The starting design was a 65-residue helical minibinder resting against an NAD-dependent epimerase/dehydratase domain-containing protein. All structures and outcomes here are computational predictions, untested by experiment.

Target: MRLFNTYGPRMRGDDGRAVPTFVRQALAGEPLTVTGDGLQTRSLCYIDDTVSGVLAAAAHGMRGPVNIGGASEITMLGLARLVIALAGSRSEIHCVDRPVDDPAVRRPDITLARDKLGWEPHVPTEEGLRRTIDWFRAGA

Starting binder: DFIDSLEKFVKMVSNSEFPKDTVEDIELVADQLEKKAKGKKDIDYEKFKELIRELKEILKERENQ

Computed backbone of the complex, before any changes:
């Protein structure tokens, strides 16, 4: 079993992953720091969908590789813009130097989860980000 | 049903090895399961707390290897 790019409420603001970093920056009015040109993509999976996926895999006694992850991609620039919009922030986006060996794309193949578990993610990225931002804002 | 699925999940995590990024995401799953349990009125909370404690101990050992 592998999990991919889980995000949601209760992540630490200093977690280092893109979603909590962008949310903290947007709510603080700080620039969102996007590496490179921001055209690299990731497939995000909201935590509620990840939870349902791992419980489904465990209940079925899965042997072999099953991927629990998001079905669609978003660019890092697109993610930053969406977070700014949903937070109601006036933050700017600042591109910084791209780390060496940063993968341009990673999209999990979730066919096995769909076919054997009847599982797929249901929370769209916009809704998941809204829930995540609301949690971080309430913690202030 | 929920507790039974959680027990199977904890057993699977105990008996398997995972990439580091998957271990990190399982940590988020553990925190979310605690939240979900607070919203459920008719589960065995004593069994739930035992299972989550076991899960978190396993994850902590994996984090430091």
């Amino acid at each position: 079993m592998r999990l991919f790019n889980t995000y949601g409420p209760r992540m630490r603001g200093d977690d280092g992953r893109a979603v909590p970093t962008f949310v903290r920056q947007a709510l603080a009015g700080e620039p969102l720091t996007v590496t490179g040109d921001g055209l690299q993509t990731r497939s995000l999976c909201y935590i509620d969908d990840t939870v349902s996926g791992v419980l489904a895999a465990a209940a079925h006694g899965m042997r072999g590789p099953v991927n629990i992850g998001g079905a669609s991609e978003i660019t890092m620039l697109g993610l930053a813009r969406l977070v700014i919009a949903l937070a109601g922030s006036r933050s700017e986006i600042h591109c910084v130097d791209r780390p060496v060996d940063d993968p341009a794309v990673r999209r999990p193949d979730i066919t096995l989860a769909r076919d054997k578990l009847g599982w797929e993610p249901h929370v769209p990225t916009e809704e998941g980000l809204r829930r995540t931002i609301d949690w971080f804002r309430a913690g202030a | 049903d929920f507790i039974d699925s959680l027990e199977k999940f904890v057993k699977m995590v105990s008996n398997s090895e995972f990439p580091k990024d998957t271990v990190e995401d399982i940590e988020l799953v553990a925190d979310q399961l605690e939240k979900k349990a607070k919203g459920k009125k008719d589960i065995d909370y004593e069994k739930f707390k035992e299972l989550i404690r076991e899960l978190k101990e396993i994850l902590k050992e994996r984090e430091n290897q």

The binder's first helix lay against target Val54, Leu55 and Ala58, a hydrophobic helical surface. Its second helix ran from target Arg2 and Leu3, along the loop carrying Thr6, Arg10 and Met11, to Ile47 and Val51.

## Variant 1

Our model estimated that Lys8 to Asp, Asp21 to Gln and Gln32 to Tyr together diminished binding. Position 21 lost its salt bridge to target Arg2, and Tyr32 hydrogen-bonded to target Asp48 but no longer to Arg10. Binder Asp25 also let go of target Thr6, so lost polar contacts may have contributed.

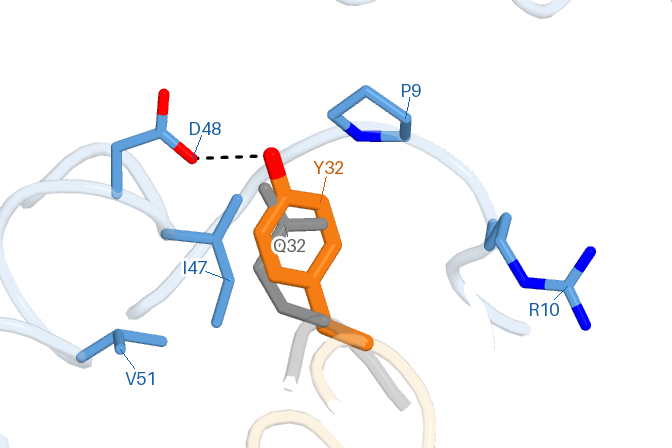
Gln32 to Tyr near target Arg10 and Asp48, with the old side chain gray, the new orange and the target blue. Here and below, any dashes link polar atoms that lie close in one sampled model; only those that persist from model to model count as bonds in the text.

## Variant 2

For Thr22 to Gln, Leu28 to His and Lys35 to Glu, the binding outlook was likely positive. Leu28 had touched target Thr6 and Met11; histidine nestled against Tyr7, Gly8, Arg10, Met11 and Ile47 and hydrogen-bonded to the Pro9 backbone. Glu35 removed a positive charge beside target Arg10, while Gln22 preserved threonine's contacts. Better loop fit and less repulsion were both plausible causes. This became the working design.

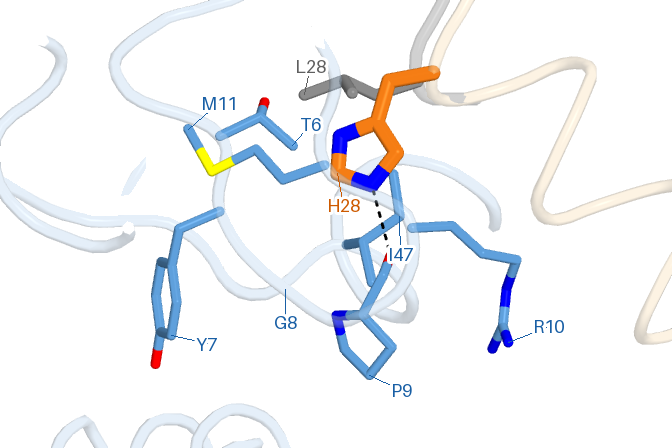
Leu28 to His beside target Thr6 through Met11 and Ile47.

## Variant 3

With Glu27 to Lys, Asp31 to Glu and Leu33 to Ile in place, predicted binding stayed about level. Positions 27 and 31 both lost salt bridges to target Arg12, suggesting these were not essential, and Ile33 took over leucine's contact with target Val51. The changes were not kept.

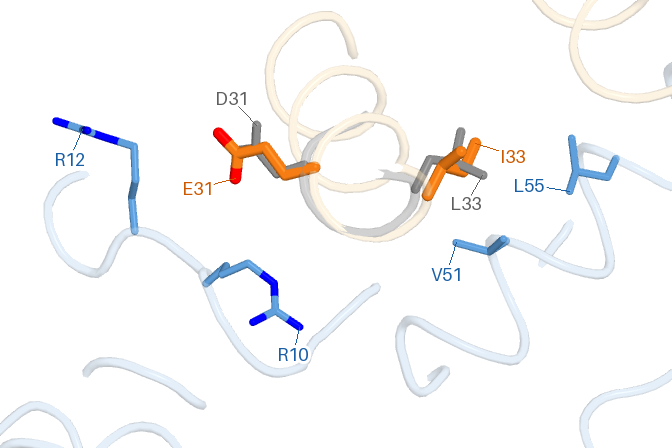
Leu33 to Ile and Asp31 to Glu near target Val51 and Arg12.

## Variant 4

Asp25 to Phe, Gln32 to Leu and Glu35 to Asp were estimated to diminish binding greatly, leaving no reliable pose. Asp25 had paired with target Arg17, and Gln32 with target Arg10 and Asp48, polar interactions that hydrophobic replacements could not reproduce.

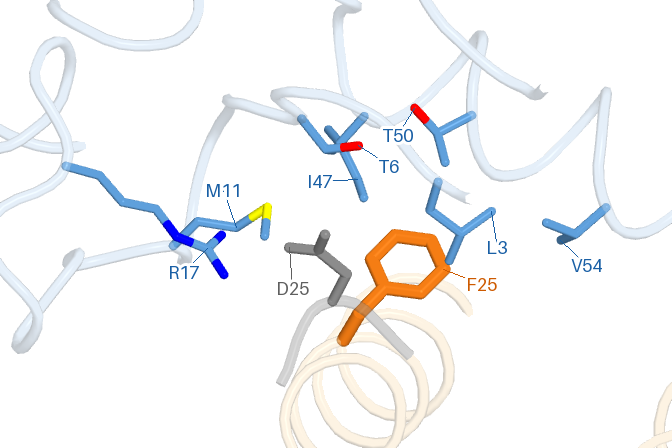
Asp25 to Phe among target Leu3, Thr6 and Arg17.

## Variant 5

The binding outlook for Glu27 to Tyr, His28 to Val and Leu33 to Met was strongly negative. Valine still touched target Met11 and Ile47 but lost histidine's other loop contacts, including the backbone hydrogen bond. Tyr27 left target Arg12. Met33 reached target Leu55 as well as Val51, evidently too little compensation.

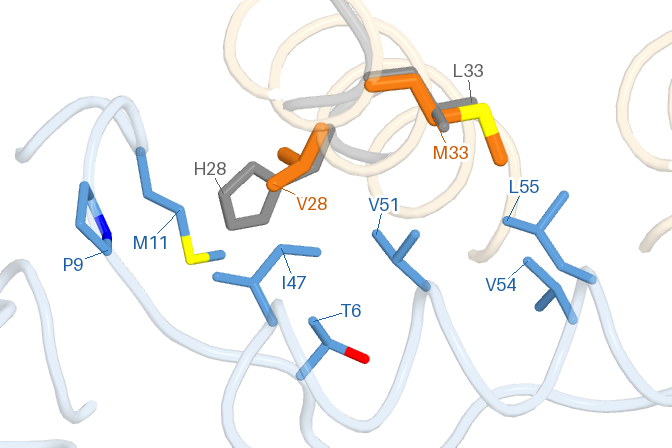
His28 to Val and Leu33 to Met near target Pro9, Met11 and Val51.

## Variant 6

With Met12 to Ile, Phe18 to Arg and Leu33 to Tyr, predicted binding fell steeply, and the binder could not be placed confidently. Met12 had bridged target Met1 and Ala58, and Leu33 had covered Val51; branching or bulk may have spoiled those fits.

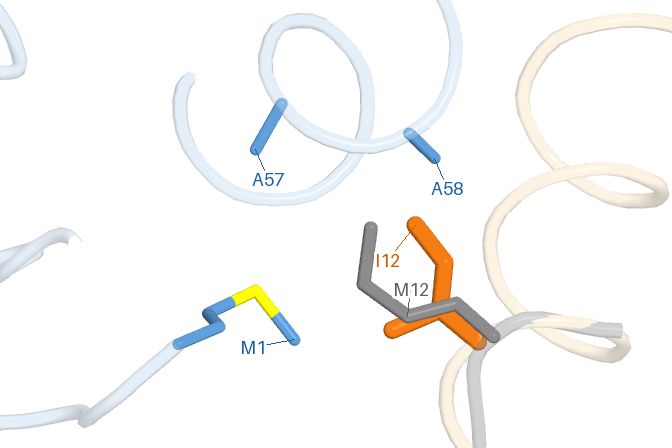
Met12 to Ile, overlaid on the earlier pose, near target Met1 and Ala58.

## Variant 7

The model estimated that Met12 to Phe, Glu24 to Val and Leu33 to Asn weakened binding severely. No dependable pose emerged. The changes removed the acid paired with target Arg17 and made the partner of target Val51 polar, but their separate effects were unresolved.

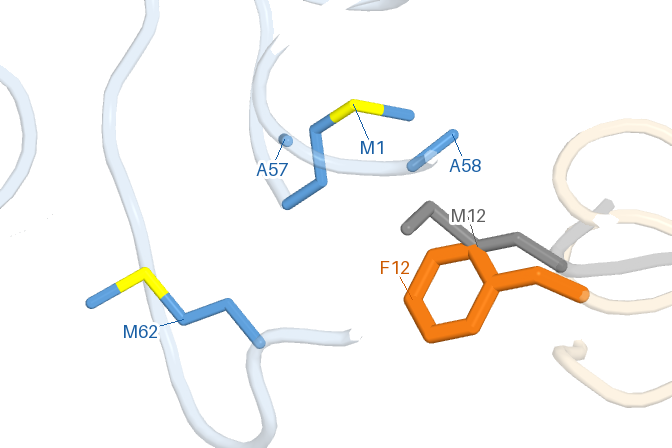
Met12 to Phe, overlaid on the earlier pose, beside target Met1 and Ala58.

## Variant 8

For Leu6 to Glu, Val29 to Ala and Glu35 to Asp, the binding outlook was very poor. Alanine only grazed target Val51, where valine had packed, and Glu6 put a charge against hydrophobic target Leu55. Both probably cost more than Asp35's new salt bridge to target Arg10 returned.

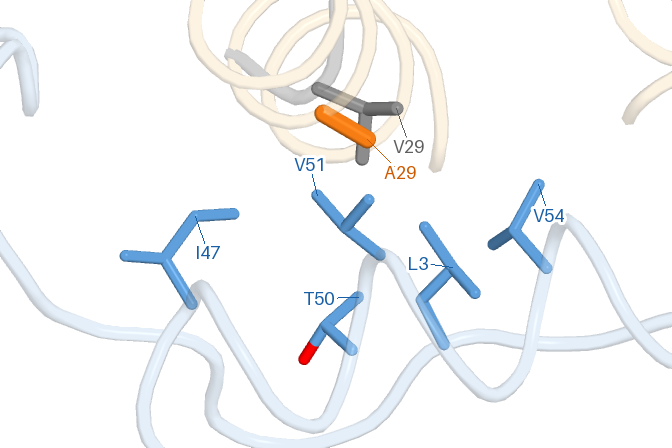
Val29 to Ala facing target Ile47 and Val51.

## Variant 9

With Gln22 to Arg, Val29 to Glu and Gln32 to Ala in place, expected binding dropped sharply, with no trustworthy pose. On the previous geometry, Arg22 would approach target Arg2, Glu29 would press a charge against Val51, and Ala32 would forfeit glutamine's hydrogen bonds.

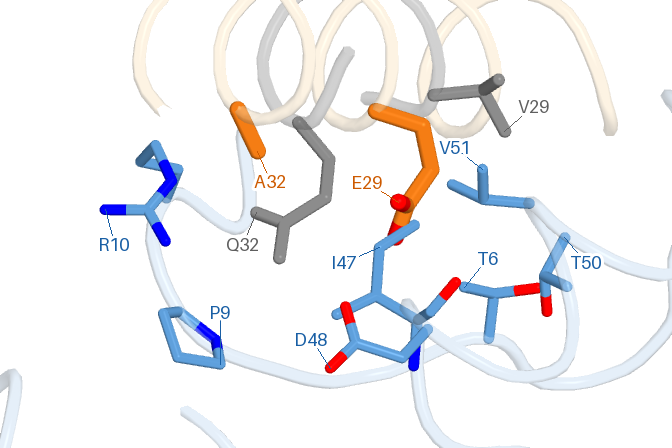
Gln32 to Ala and Val29 to Glu, overlaid on the earlier pose, near target Arg10, Asp48 and Val51.

## Variant 10

Phe9 to Leu, Asp31 to Glu and Leu33 to Asn were predicted to reduce binding greatly, and placement became uncertain. Phe9 had covered target Val54, Leu55 and Ala58, and Leu33 had covered Val51. Thinner hydrophobic cover seemed the likelier cause, since Glu31 had appeared in the neutral variant 3.

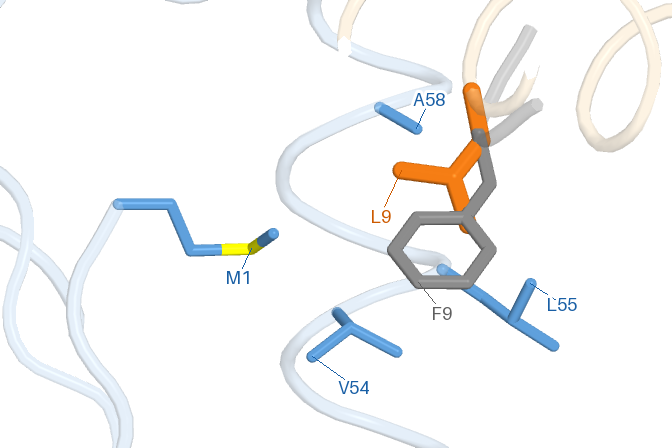
Phe9 to Leu, overlaid on the earlier pose, against target Val54, Leu55 and Ala58.

## Variant 11

The binding outlook for Lys8 to Arg, Asp21 to Arg and Gln22 to Phe was likely negative. Arg8 added contact with target Ala59, but Arg21 brought like charge near target Arg17. Phe22 lost glutamine's packing and backbone hydrogen bond with target Leu3.

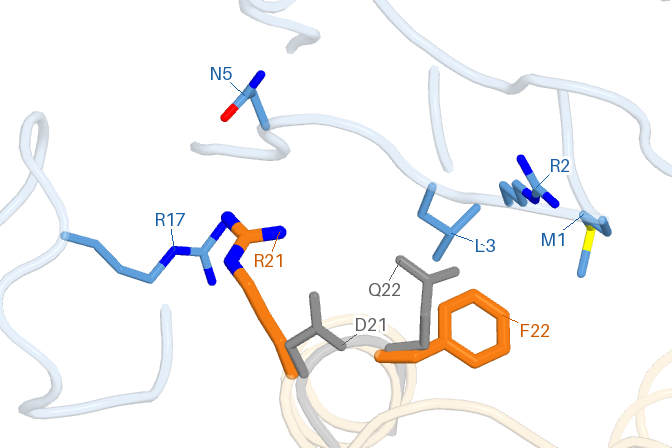
Gln22 to Phe and Asp21 to Arg near target Arg2, Leu3 and Arg17.

## Variant 12

With Phe2 to Tyr, Gln22 to Glu and Val29 to Phe, modelled binding fell steeply and no convincing pose remained. Phe2 had rested on target Leu55. Glu22 lacked the amide that could donate a hydrogen bond to target Leu3, and Phe29 may have been too large against Val51.

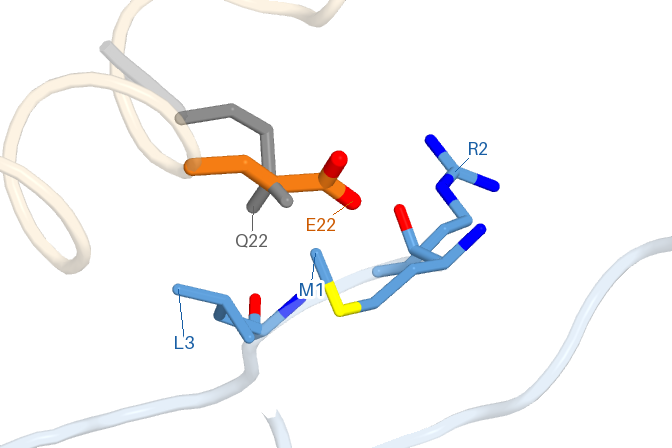
Gln22 to Glu, overlaid on the earlier pose, beside target Arg2 and Leu3.

## Variant 13

Our model estimated that Asp25 to Gln, Ile26 to Phe and Gln32 to Asn boosted binding. Position 25 traded its salt bridge to target Arg17 for hydrogen bonds to the backbone of Leu3, Asn5 and Thr6 and to the Thr6 side chain. Phe26 lay against target Met1 and Leu3, whereas isoleucine had only brushed Leu3. Asn32 kept the bond to target Arg10 and exchanged Asp48 for the Pro9 backbone. Amides suit exposed backbone because they both donate and accept hydrogen bonds, though no change was tested alone. All three entered the working design.

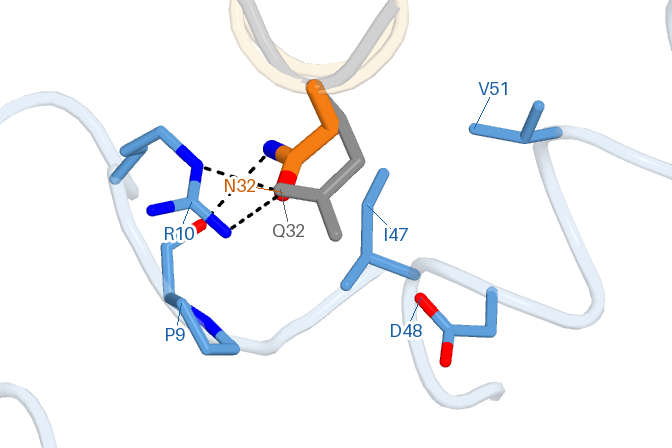
Gln32 to Asn near target Pro9, Arg10 and Asp48.

## Variant 14

For Phe9 to Glu, Phe18 to Tyr and Glu24 to Asp, the binding outlook was strongly unfavorable. Glu9 still touched target Val54, but a carboxylate is a poor partner for that hydrocarbon. Asp24 lost the salt bridge to target Arg17 and sat near the like-charged Asp15. Tyr18 lost an already faint contact with target Met1.

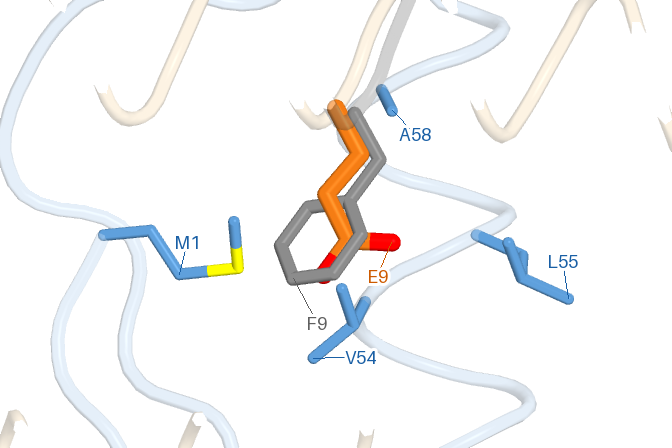
Phe9 to Glu facing target Val54, Leu55 and Ala58.

## Variant 15

With Phe9 to Leu, Glu27 to Arg and His28 to Asn in place, predicted binding fell markedly. Leu9 maintained contact with target Val54, while Arg27 lost Arg12. Asn28 touched only target Met11, surrendering histidine's backbone bonds, and binder Gln25 and Asn32 each lost a backbone bond too. The grip on the loop had apparently loosened.

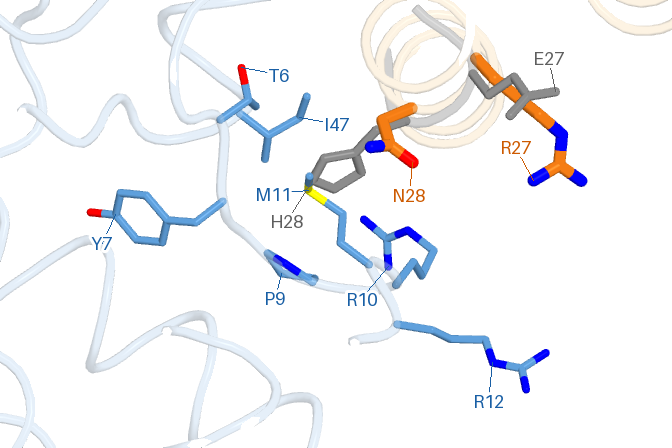
His28 to Asn and Glu27 to Arg near target Pro9, Met11 and Arg12.

## Variant 16

Lys8 to Arg, Leu33 to Glu and Glu35 to Tyr were estimated to diminish binding. Arg8 gained a hydrogen bond to the target Ala59 backbone, and Tyr35 stayed on target Arg10, but Glu33 set a charge against Val51. Binder His28 and Asn32 also lost backbone bonds, to target Met11 and Pro9 respectively.

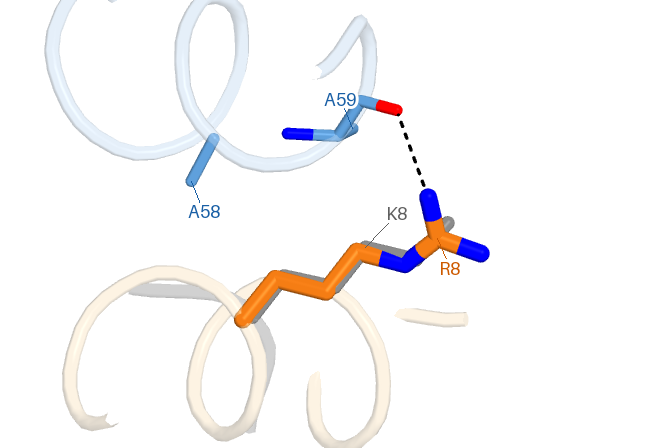
Lys8 to Arg beside target Ala58 and Ala59.

## Variant 17

The binding outlook for Phe9 to Leu, Gln25 to Leu and Val29 to Tyr was very poor, without a credible pose. Leucine could not replace Gln25's hydrogen bonds to the target loop, and tyrosine probably crowded the space where Val29 had sat among target Leu3, Ile47 and Val54.

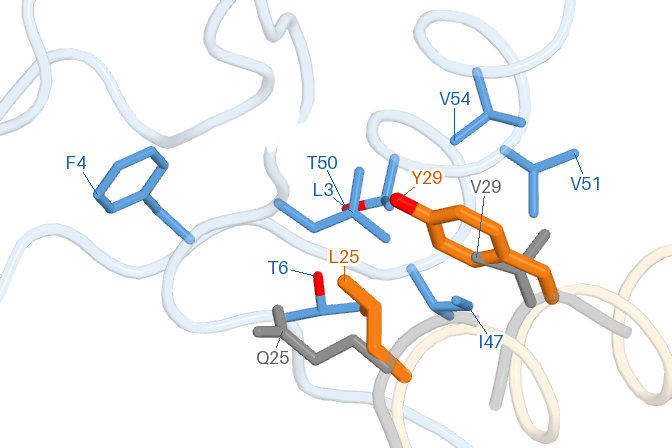
Gln25 to Leu and Val29 to Tyr, overlaid on the earlier pose, near target Leu3, Thr6 and Val54.

## Variant 18

With Asp1 to Ser, Leu33 to Ile and Glu63 to His, predicted binding rose. Position 33 shifted from target Leu55 to Val51, and binder His28 and Asp31 gained contact with target Arg10. Positions 1 and 63 made no lasting target contact, and Ile33 had appeared in a neutral variant, so the contacts did not fully explain the gain. These changes were kept.

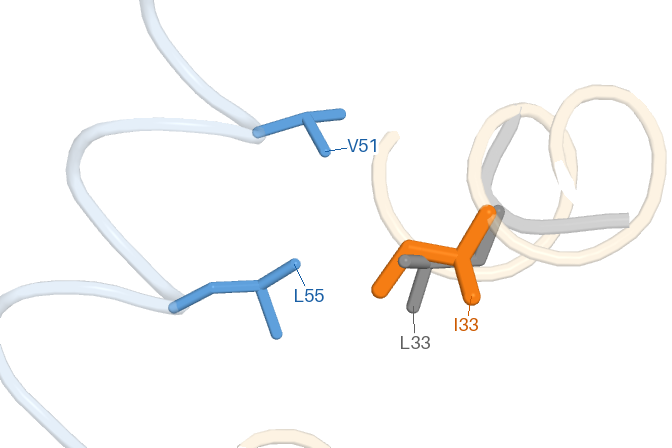
Leu33 to Ile beside target Val51 and Leu55.

## What the target wants

The best design combined variants 2, 13 and 18. It had a confidently modelled interface and was predicted to bind far better than the start.

Final binder: SFIDSLEKFVKMVSNSEFPKDQVEQFEHVADNIEEKAKGKKDIDYEKFKELIRELKEILKERHNQ

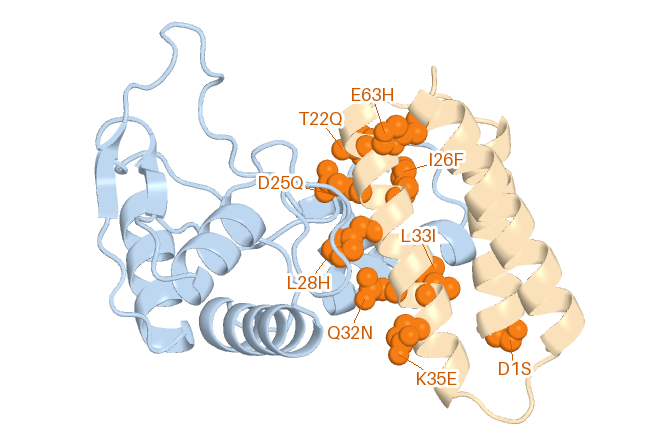
The final complex, with the target pale blue, the binder pale orange and changed side chains as orange spheres.

The predictions favored polar side chains fitted to the target's loop backbone: binder Gln22 at Leu3, Gln25 at Leu3 and Thr6, His28 at Pro9 and Met11, and Asn32 at Pro9 and the Arg10 side chain. Acidic Glu27, Asp31 and Glu35 complemented target Arg10 and Arg12, although the Arg12 salt bridges appeared dispensable.

Elsewhere they favored well-sized hydrophobic residues: binder Phe2 on target Leu55, Phe9 and Val29 on Val54, Met12 and Phe26 on Met1, and Ile33 on Val51. Because changes came in groups, individual assignments remain inferences. The predictions argued against charges on this hydrophobic surface, resizing Val29, replacing Phe9 or His28, and putting hydrophobic side chains at binder positions 22, 25 or 32.